The target is an anti-sigma-factor antagonist from Herpetosiphon, possibly just one domain of the full protein. The site is a mostly helical surface, with hydrophobic side chains in the middle and several basic ones around the rim.

Target sequence: MSIASQTKVINIGILTLSDRFDIAALSTFRQAADHILAQTNYLVIDMAAVSFFDSAGMAALVNVLKRVREQAGDIRVVWPIAEAARRIVSLTKFDRVFTSSPSVESALSIW

Starting minibinder: MRMTVMGEVYELTPADILLIIAMLFKKYSKNPEGMEQIMEGTREFYREGKISEEELELFEIIFEAHRQ

Folding the sequences together gives this model.
């Protein structure tokens, strides 16, 4: 019998968003996303503290999703706690588009 | 901005377009004519420069999610 073993380090980017995720936040968000995606193809977007988002913000999320998938990576989201923001996720059926976890800790534990 | 869906007129703003379009897709999810009118209305907004190409793609994704 012979056995070989190895370990692998995977770098996971974590983007923590808060407050309003709307058109005013896009430049900052894109800059942060570009920086993280230059270093890794595995991303957690934590929106637990996001209180509002609009079509511009949600469209920017989709852009990042497509970029990660084009690089054969994986992306996970933590949806907002605020009920108004969470209702928009439900109405748009975005919970069917993204892989989500209840927390960053949970998202990290399954990679 | 204005959209007519199945004979009703809706007034939308940049602040509420995501909510209202999502609610309209939900309302008409079992009415193919209504669904297509909503999607054509968003295409008109794009042609008129009222939403970005990224927003148009977003609404196409939401449209498909409601059709399934």
């Amino acid at each position: 019998m012979s056995i070989a073993s190895q370990t692998k380090v995977i770098n996971i980017g974590i983007l923590t968003l808060s407050d309003r995720f709307d058109i005013a936040a896009l430049s900052t968000f894109r800059q942060a996303a570009d920086h993280i995606l230059a270093q890794t193809n595995y991303l957690v977007i934590d929106m637990a503290a996001v209180s509002f988002f609009d079509s511009a913000g949600m469209a920017a999320l989709v852009n990042v999703l497509k970029r990660v998938r084009e690089q054969a990576g994986d992306i996970r989201v933590v949806w907002p706690i605020a009920e108004a923001a969470r209702r928009i996720v439900s109405l748009t059926k975005f919970d069917r588009v993204f892989t989500s976890s209840p927390s960053v800790e949970s998202a990290l534990s399954i990679w | 901005m204005r959209m007519t869906v199945m004979g009703e007129v809706y007034e939308l703003t940049p602040a509420d377009i995501l909510l209202i379009i999502a609610m309209l897709f939900k309302k008409y999810s079992k009415n193919p004519e209504g669904m297509e009118q909503i999607m054509e209305g968003t295409r008109e907004f794009y042609r008129e420069g009222k939403i970005s190409e990224e927003e148009l793609e977003l609404f196409e994704i939401i449209f498909e999610a409601h059709r399934q």

Nothing was assayed, so every structure and binding effect here is a model's prediction.

Initially, the binder laid L18 and A22 from helix 1, and L58, I61 and I62 from helix 3, against a patch including target M58, V62, I88, L91, T92 and F94. Polar contacts from binder E54, E55, E57 and H66 bordered them. A script chose the swaps, always applying them to the best design so far, the incumbent.

With L18V/E54D/L58F in place, the step 1 binder was predicted to underperform the starting design. L18 had touched target F53, D54, S55, M58, I88 and T92, but the shorter valine reached only S55 and M58. Binder D54 lost the salt bridge to target R30, while F58 kept leucine's partners. Lost reach seems the likely problem.

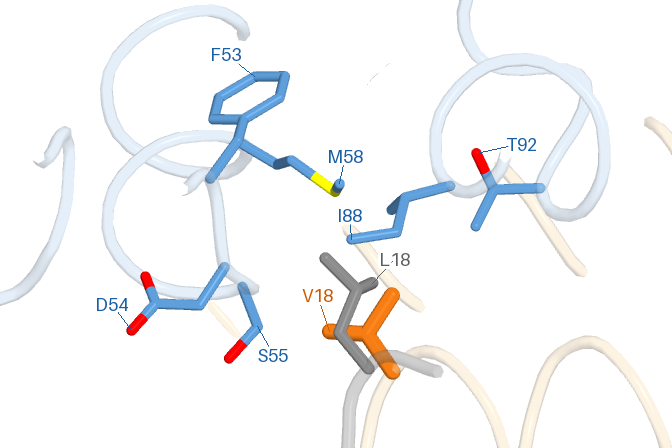
L18V among target F53, D54, S55, M58, I88 and T92, with the old side chain gray, the new one orange and the target blue. Only one of the repeated predictions is pictured each time, with dashes for its possible hydrogen bonds; some don't hold up in repeat predictions, and the text doesn't count them.

Step 2, E54D/E55D/I62Q, greatly destabilized the modelled complex, leaving no reliable pose. Binder E55 had hydrogen-bonded to target S55, and I62 had rested on target T92 and F94. Shortening the acids or putting a polar amide against that phenylalanine could each have hurt.

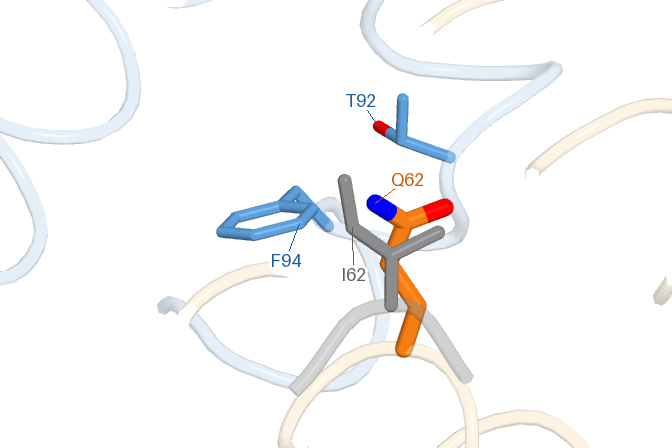
I62Q beside target T92 and F94.

For E55M/L58I/A65V in step 3, predicted binding was down against the incumbent. Methionine could not maintain the hydrogen bond to target S55, and the β-branched isoleucine lost target S55 and F94. Binder V65 picked up target K93, but L18's packing thinned and the bridge to target R30 disappeared.

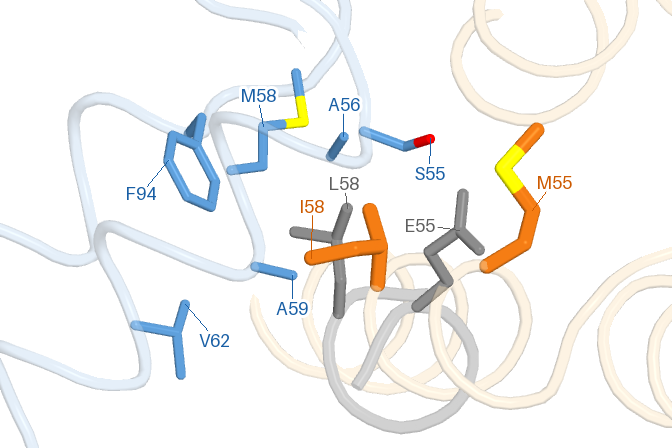
L58I and E55M with target S55, A56, M58, A59, V62 and F94.

With M23E/E44K/E54D, the step 4 binder outperformed the incumbent in the prediction. M23, on helix 1, had only grazed target R87 and L91, whereas glutamate formed a salt bridge with the arginine and lay against the leucine. Binder D54 kept the bridge to target R30 this time, and position 44, on helix 2, had no lasting contact either way. The new charge pair is the likeliest explanation, though it wasn't isolated. All three swaps were carried forward.

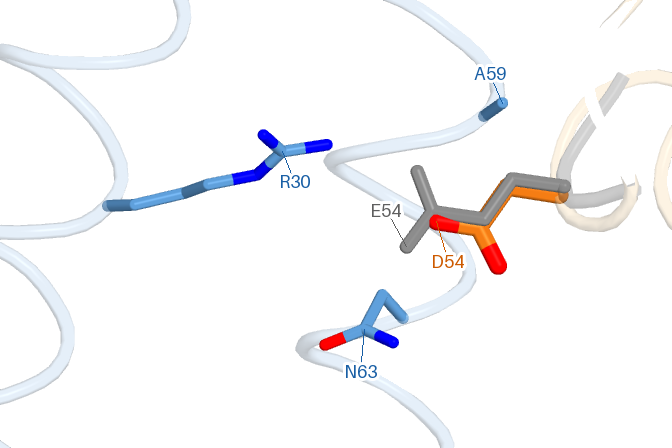
E54D near target R30, A59 and N63.

The outcome of step 5, L18R/D54M/L58M, was a much less stable predicted complex, with no trustworthy pose. Arginine put a charge where L18 had covered hydrophobic surface, which I would suspect first. The binder also gave up its acid facing target R30 and traded L58 for a more flexible side chain.

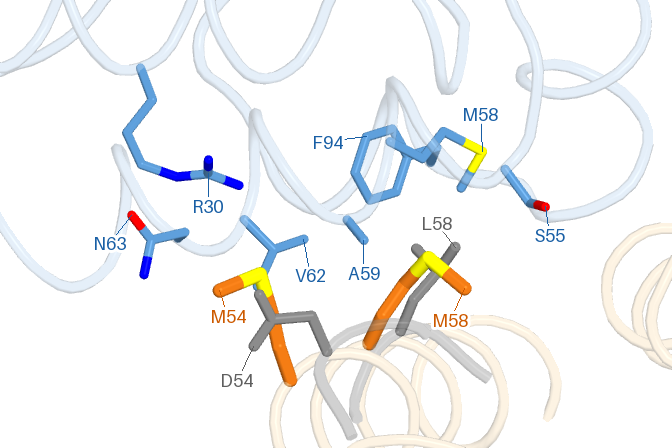
L58M and D54M with target R30, S55, M58, A59, V62, N63 and F94.

A15V/L19D/D54Y, in step 6, sent computed binding far down. Binder V15 only brushed target F52, as alanine had. L19 had skimmed target R87 and L91, and aspartate settled against I88 without pairing with the arginine. Tyrosine lost the bridge to target R30. Trading a salt bridge for an unpaired charge beside a hydrophobic residue may explain the drop.

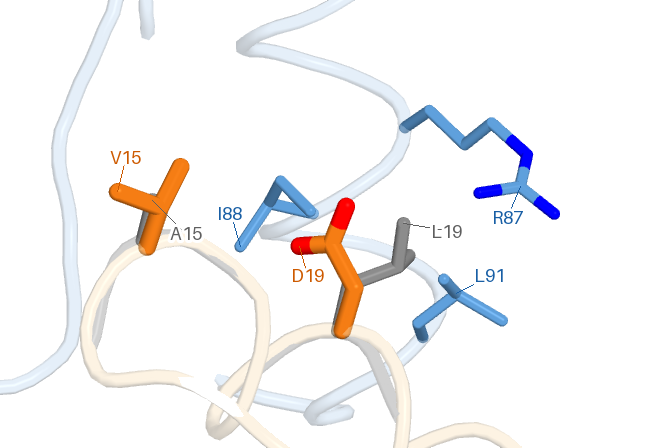
L19D and A15V, shown with target R87, I88 and L91.

Carrying K26L/E55L/L58F, the step 7 binder was predicted to fall far short of the incumbent and could not be placed reliably. K26 had hardly met target L91, so the more obvious risks were losing binder E55's hydrogen bond and wedging a ring into L58's spot against target M58, A59 and F94.

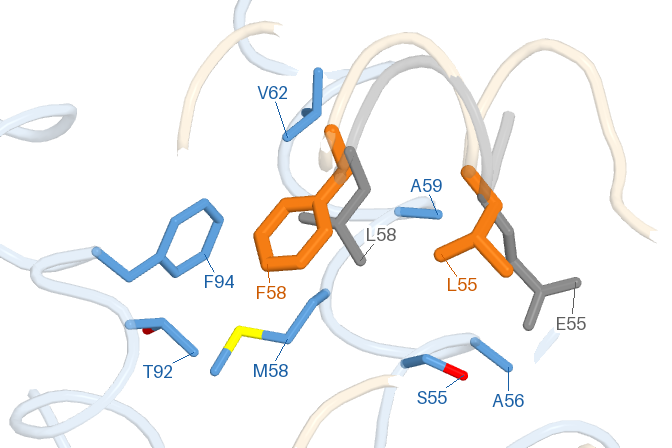
L58F and E55L with target S55, A56, M58, A59, V62, T92 and F94.

Step 8, L18F/E23K/F59W, destabilized the modelled complex. Despite its size, binder F18 lost target F53, D54 and T92. K23 still lay on target L91 but, being positive, could not pair with R87. Binder W59 lost phenylalanine's contact with target S55. Extra bulk evidently bought no extra coverage there.

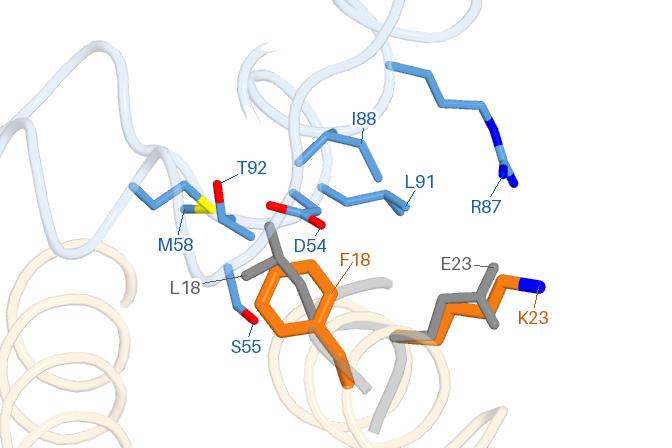
L18F and E23K with target D54, S55, M58, R87, I88, L91 and T92.

With P14K/E55L/E57T in step 9, predicted binding dropped sharply. Leucine gave up the hydrogen bond to target S55, threonine lost the salt bridge to target K66, and binder K14, in a loop, found no steady partner. Binder E23's bridge to target R87 went too, so polar anchoring was lost on both helices.

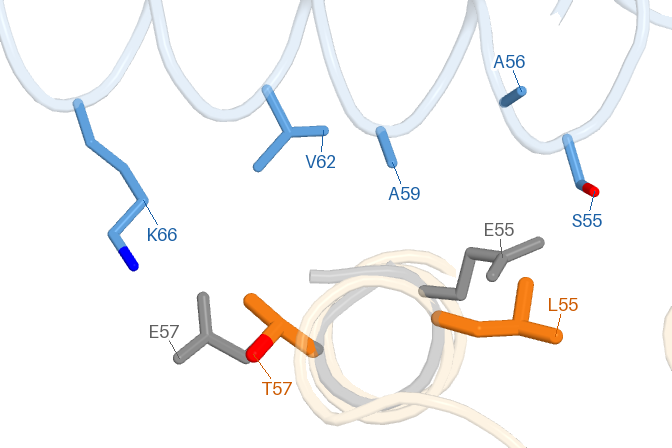
E55L and E57T with target S55, A56, A59, V62 and K66.

The step 10 binder, with L19E/K30D/A65K, was predicted to beat the incumbent. E19 packed on target I88 and formed a salt bridge with R87, which the aspartate in step 6 had not, plausibly because it was too short. Binder K65 kept alanine's contact with target K93 and extended to V97, presumably using its long hydrocarbon stem. Loop position 30 made no steady contact before or after. The swaps share the credit, and all entered the incumbent.

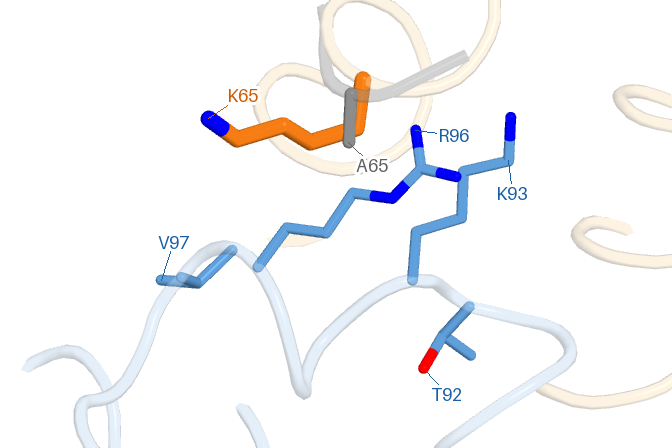
A65K with target T92, K93, R96 and V97.

I17H/A22Y/I62M, in step 11, strongly destabilized the predicted complex, and no dependable pose emerged. Binder A22 had sat directly against target L91 and T92, probably leaving no room for tyrosine. Methionine also altered the shape facing target T92 and F94, while binder I17 had been only a marginal contact.

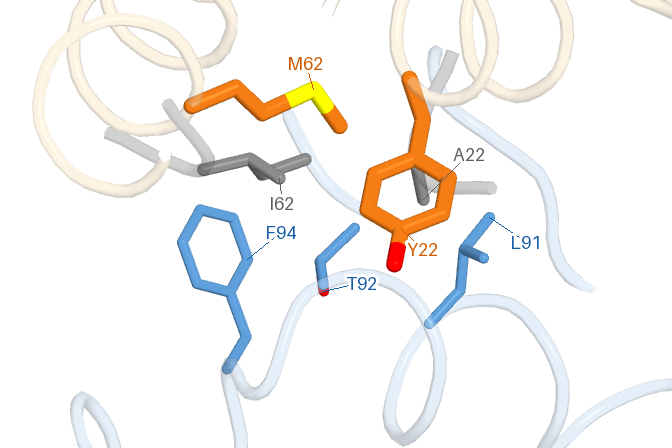
A22Y and I62M with target L91, T92 and F94.

For I17M/D54E/E57L in step 12, computed binding was about flat, and the incumbent stayed. Binder D54 had by then only a faint contact with target R30, and glutamate restored the bridge and added a hydrogen bond to N63. Binder L57 still touched target K66 but lost the charge pairing, and M17 remained peripheral. The gain and loss may have cancelled.

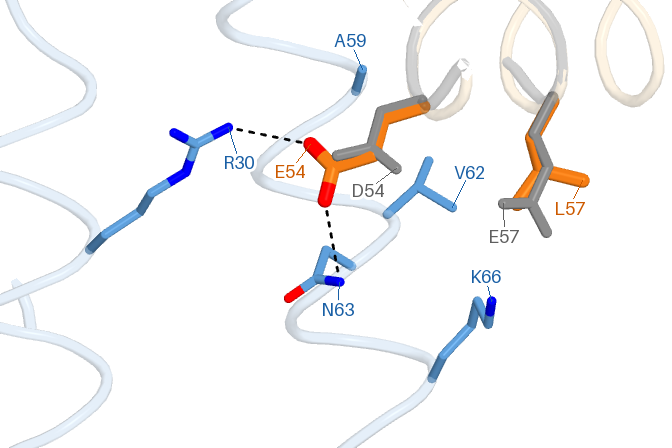
D54E and E57L with target R30, A59, V62, N63 and K66.

With E23R/E55D/K65R, the step 13 binder badly underperformed in the model and had no credible pose. Binder R23 would face target R87 with a like charge, D55 might not reach target S55, and R65 would bring a bulkier head near target K93. Any of these could have contributed.

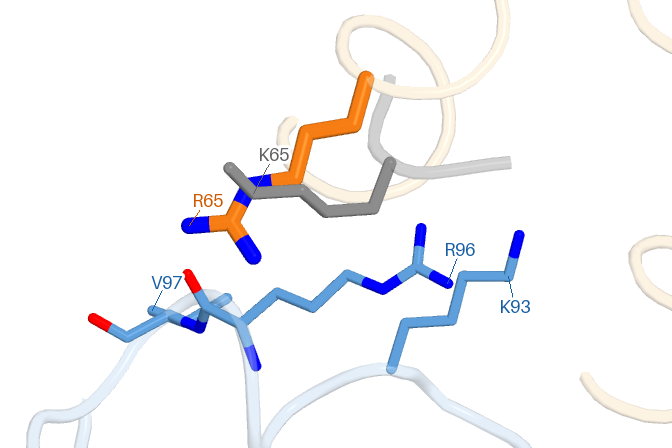
K65R near target K93, R96 and V97, with the variant laid onto the earlier design's pose.

Step 14, L18F/A22S/I61K, left the predicted complex far less stable, its pose unresolved. All three positions had supplied nonpolar packing: L18 across the central patch, A22 on target L91 and T92, and I61 on target V62. Serine is small, so any cost from it was more likely due to polarity than crowding.

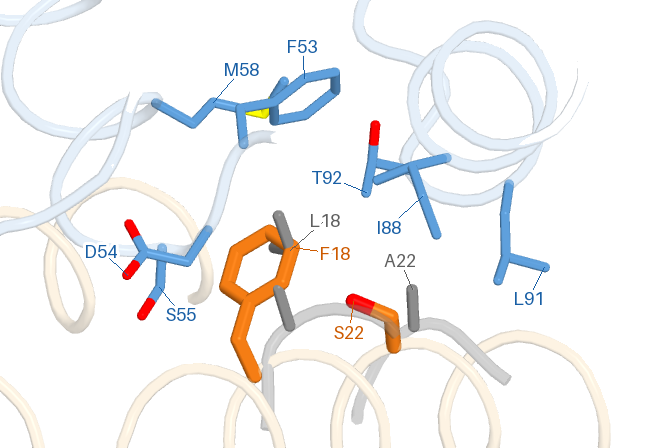
L18F and A22S with target F53, D54, S55, M58, I88, L91 and T92, the variant overlaid on the earlier design's pose.

A22F/E23L/D54E, in step 15, took predicted binding far below the incumbent's, again without a usable pose. Binder E54 had been accommodated in step 12, so suspicion falls on the ring at snug position 22 and the removal of E23's salt bridge to target R87.

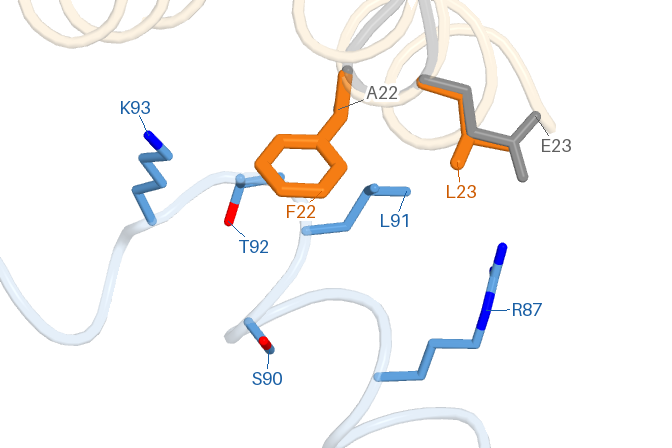
E23L and A22F with target R87, S90, L91, T92 and K93, the variant superposed on the earlier design's pose.

With A22L/E23W/I61T, the step 16 binder was predicted to do far worse than the incumbent. Its pose shifted. L22 kept target T92 but lost L91, neither W23 nor T61 held a contact, and L18 came off target F53, D54 and S55. New contacts from binder P14 and E19 did not compensate. The larger residue at 22 may have pushed helix 1 out of position.

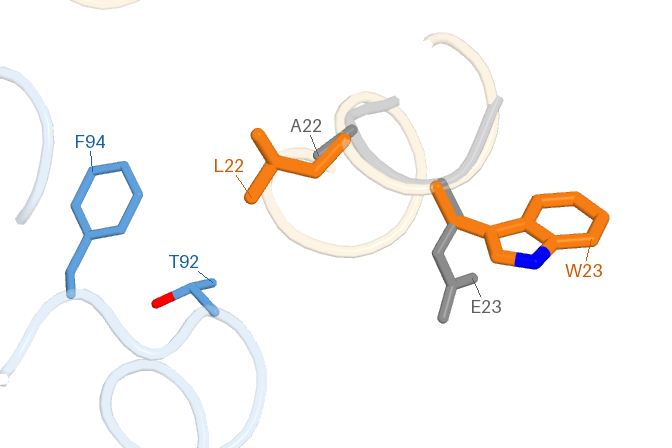
A22L and E23W, shown with target T92 and F94, the old binder laid onto the new pose.

The best design overall was the one from step 10, carrying L19E/M23E/K30D/E44K/E54D/A65K. It had a confidently modelled interface and was predicted to bind far better than the start.

Final sequence: MRMTVMGEVYELTPADILEIIAELFKKYSDNPEGMEQIMEGTRKFYREGKISEDELELFEIIFEKHRQ

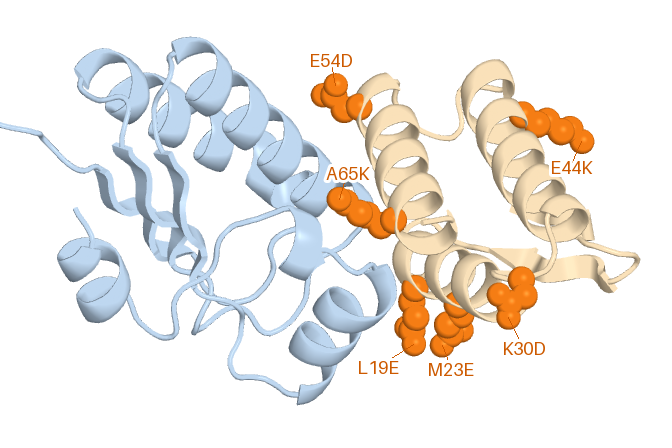
The final complex, with the target pale blue, the binder pale orange and the side chains that differ from the start as orange spheres.

For this target, the predictions favor an aliphatic center: leucines at binder 18 and 58 over target M58 and its neighbors, isoleucines at 61 and 62 against target V62 and F94, and a small alanine at 22 against target L91 and T92. Around that, they favor glutamates at binder 19 and 23 for target R87, E55 for target S55, and K65 reaching target V97. Binder H66 hydrogen-bonded to the backbone of target L91 but was never varied. Acids at binder 54 and 57 suited target R30 and K66, though those pairings looked more negotiable.

The things to avoid are bulk at binder 22, charged, polar or aromatic replacements in the center, positive charge facing target R87, and shortening or neutralizing binder E55. Since every swap came in a group, these are patterns across predictions, and no single residue's effect was established.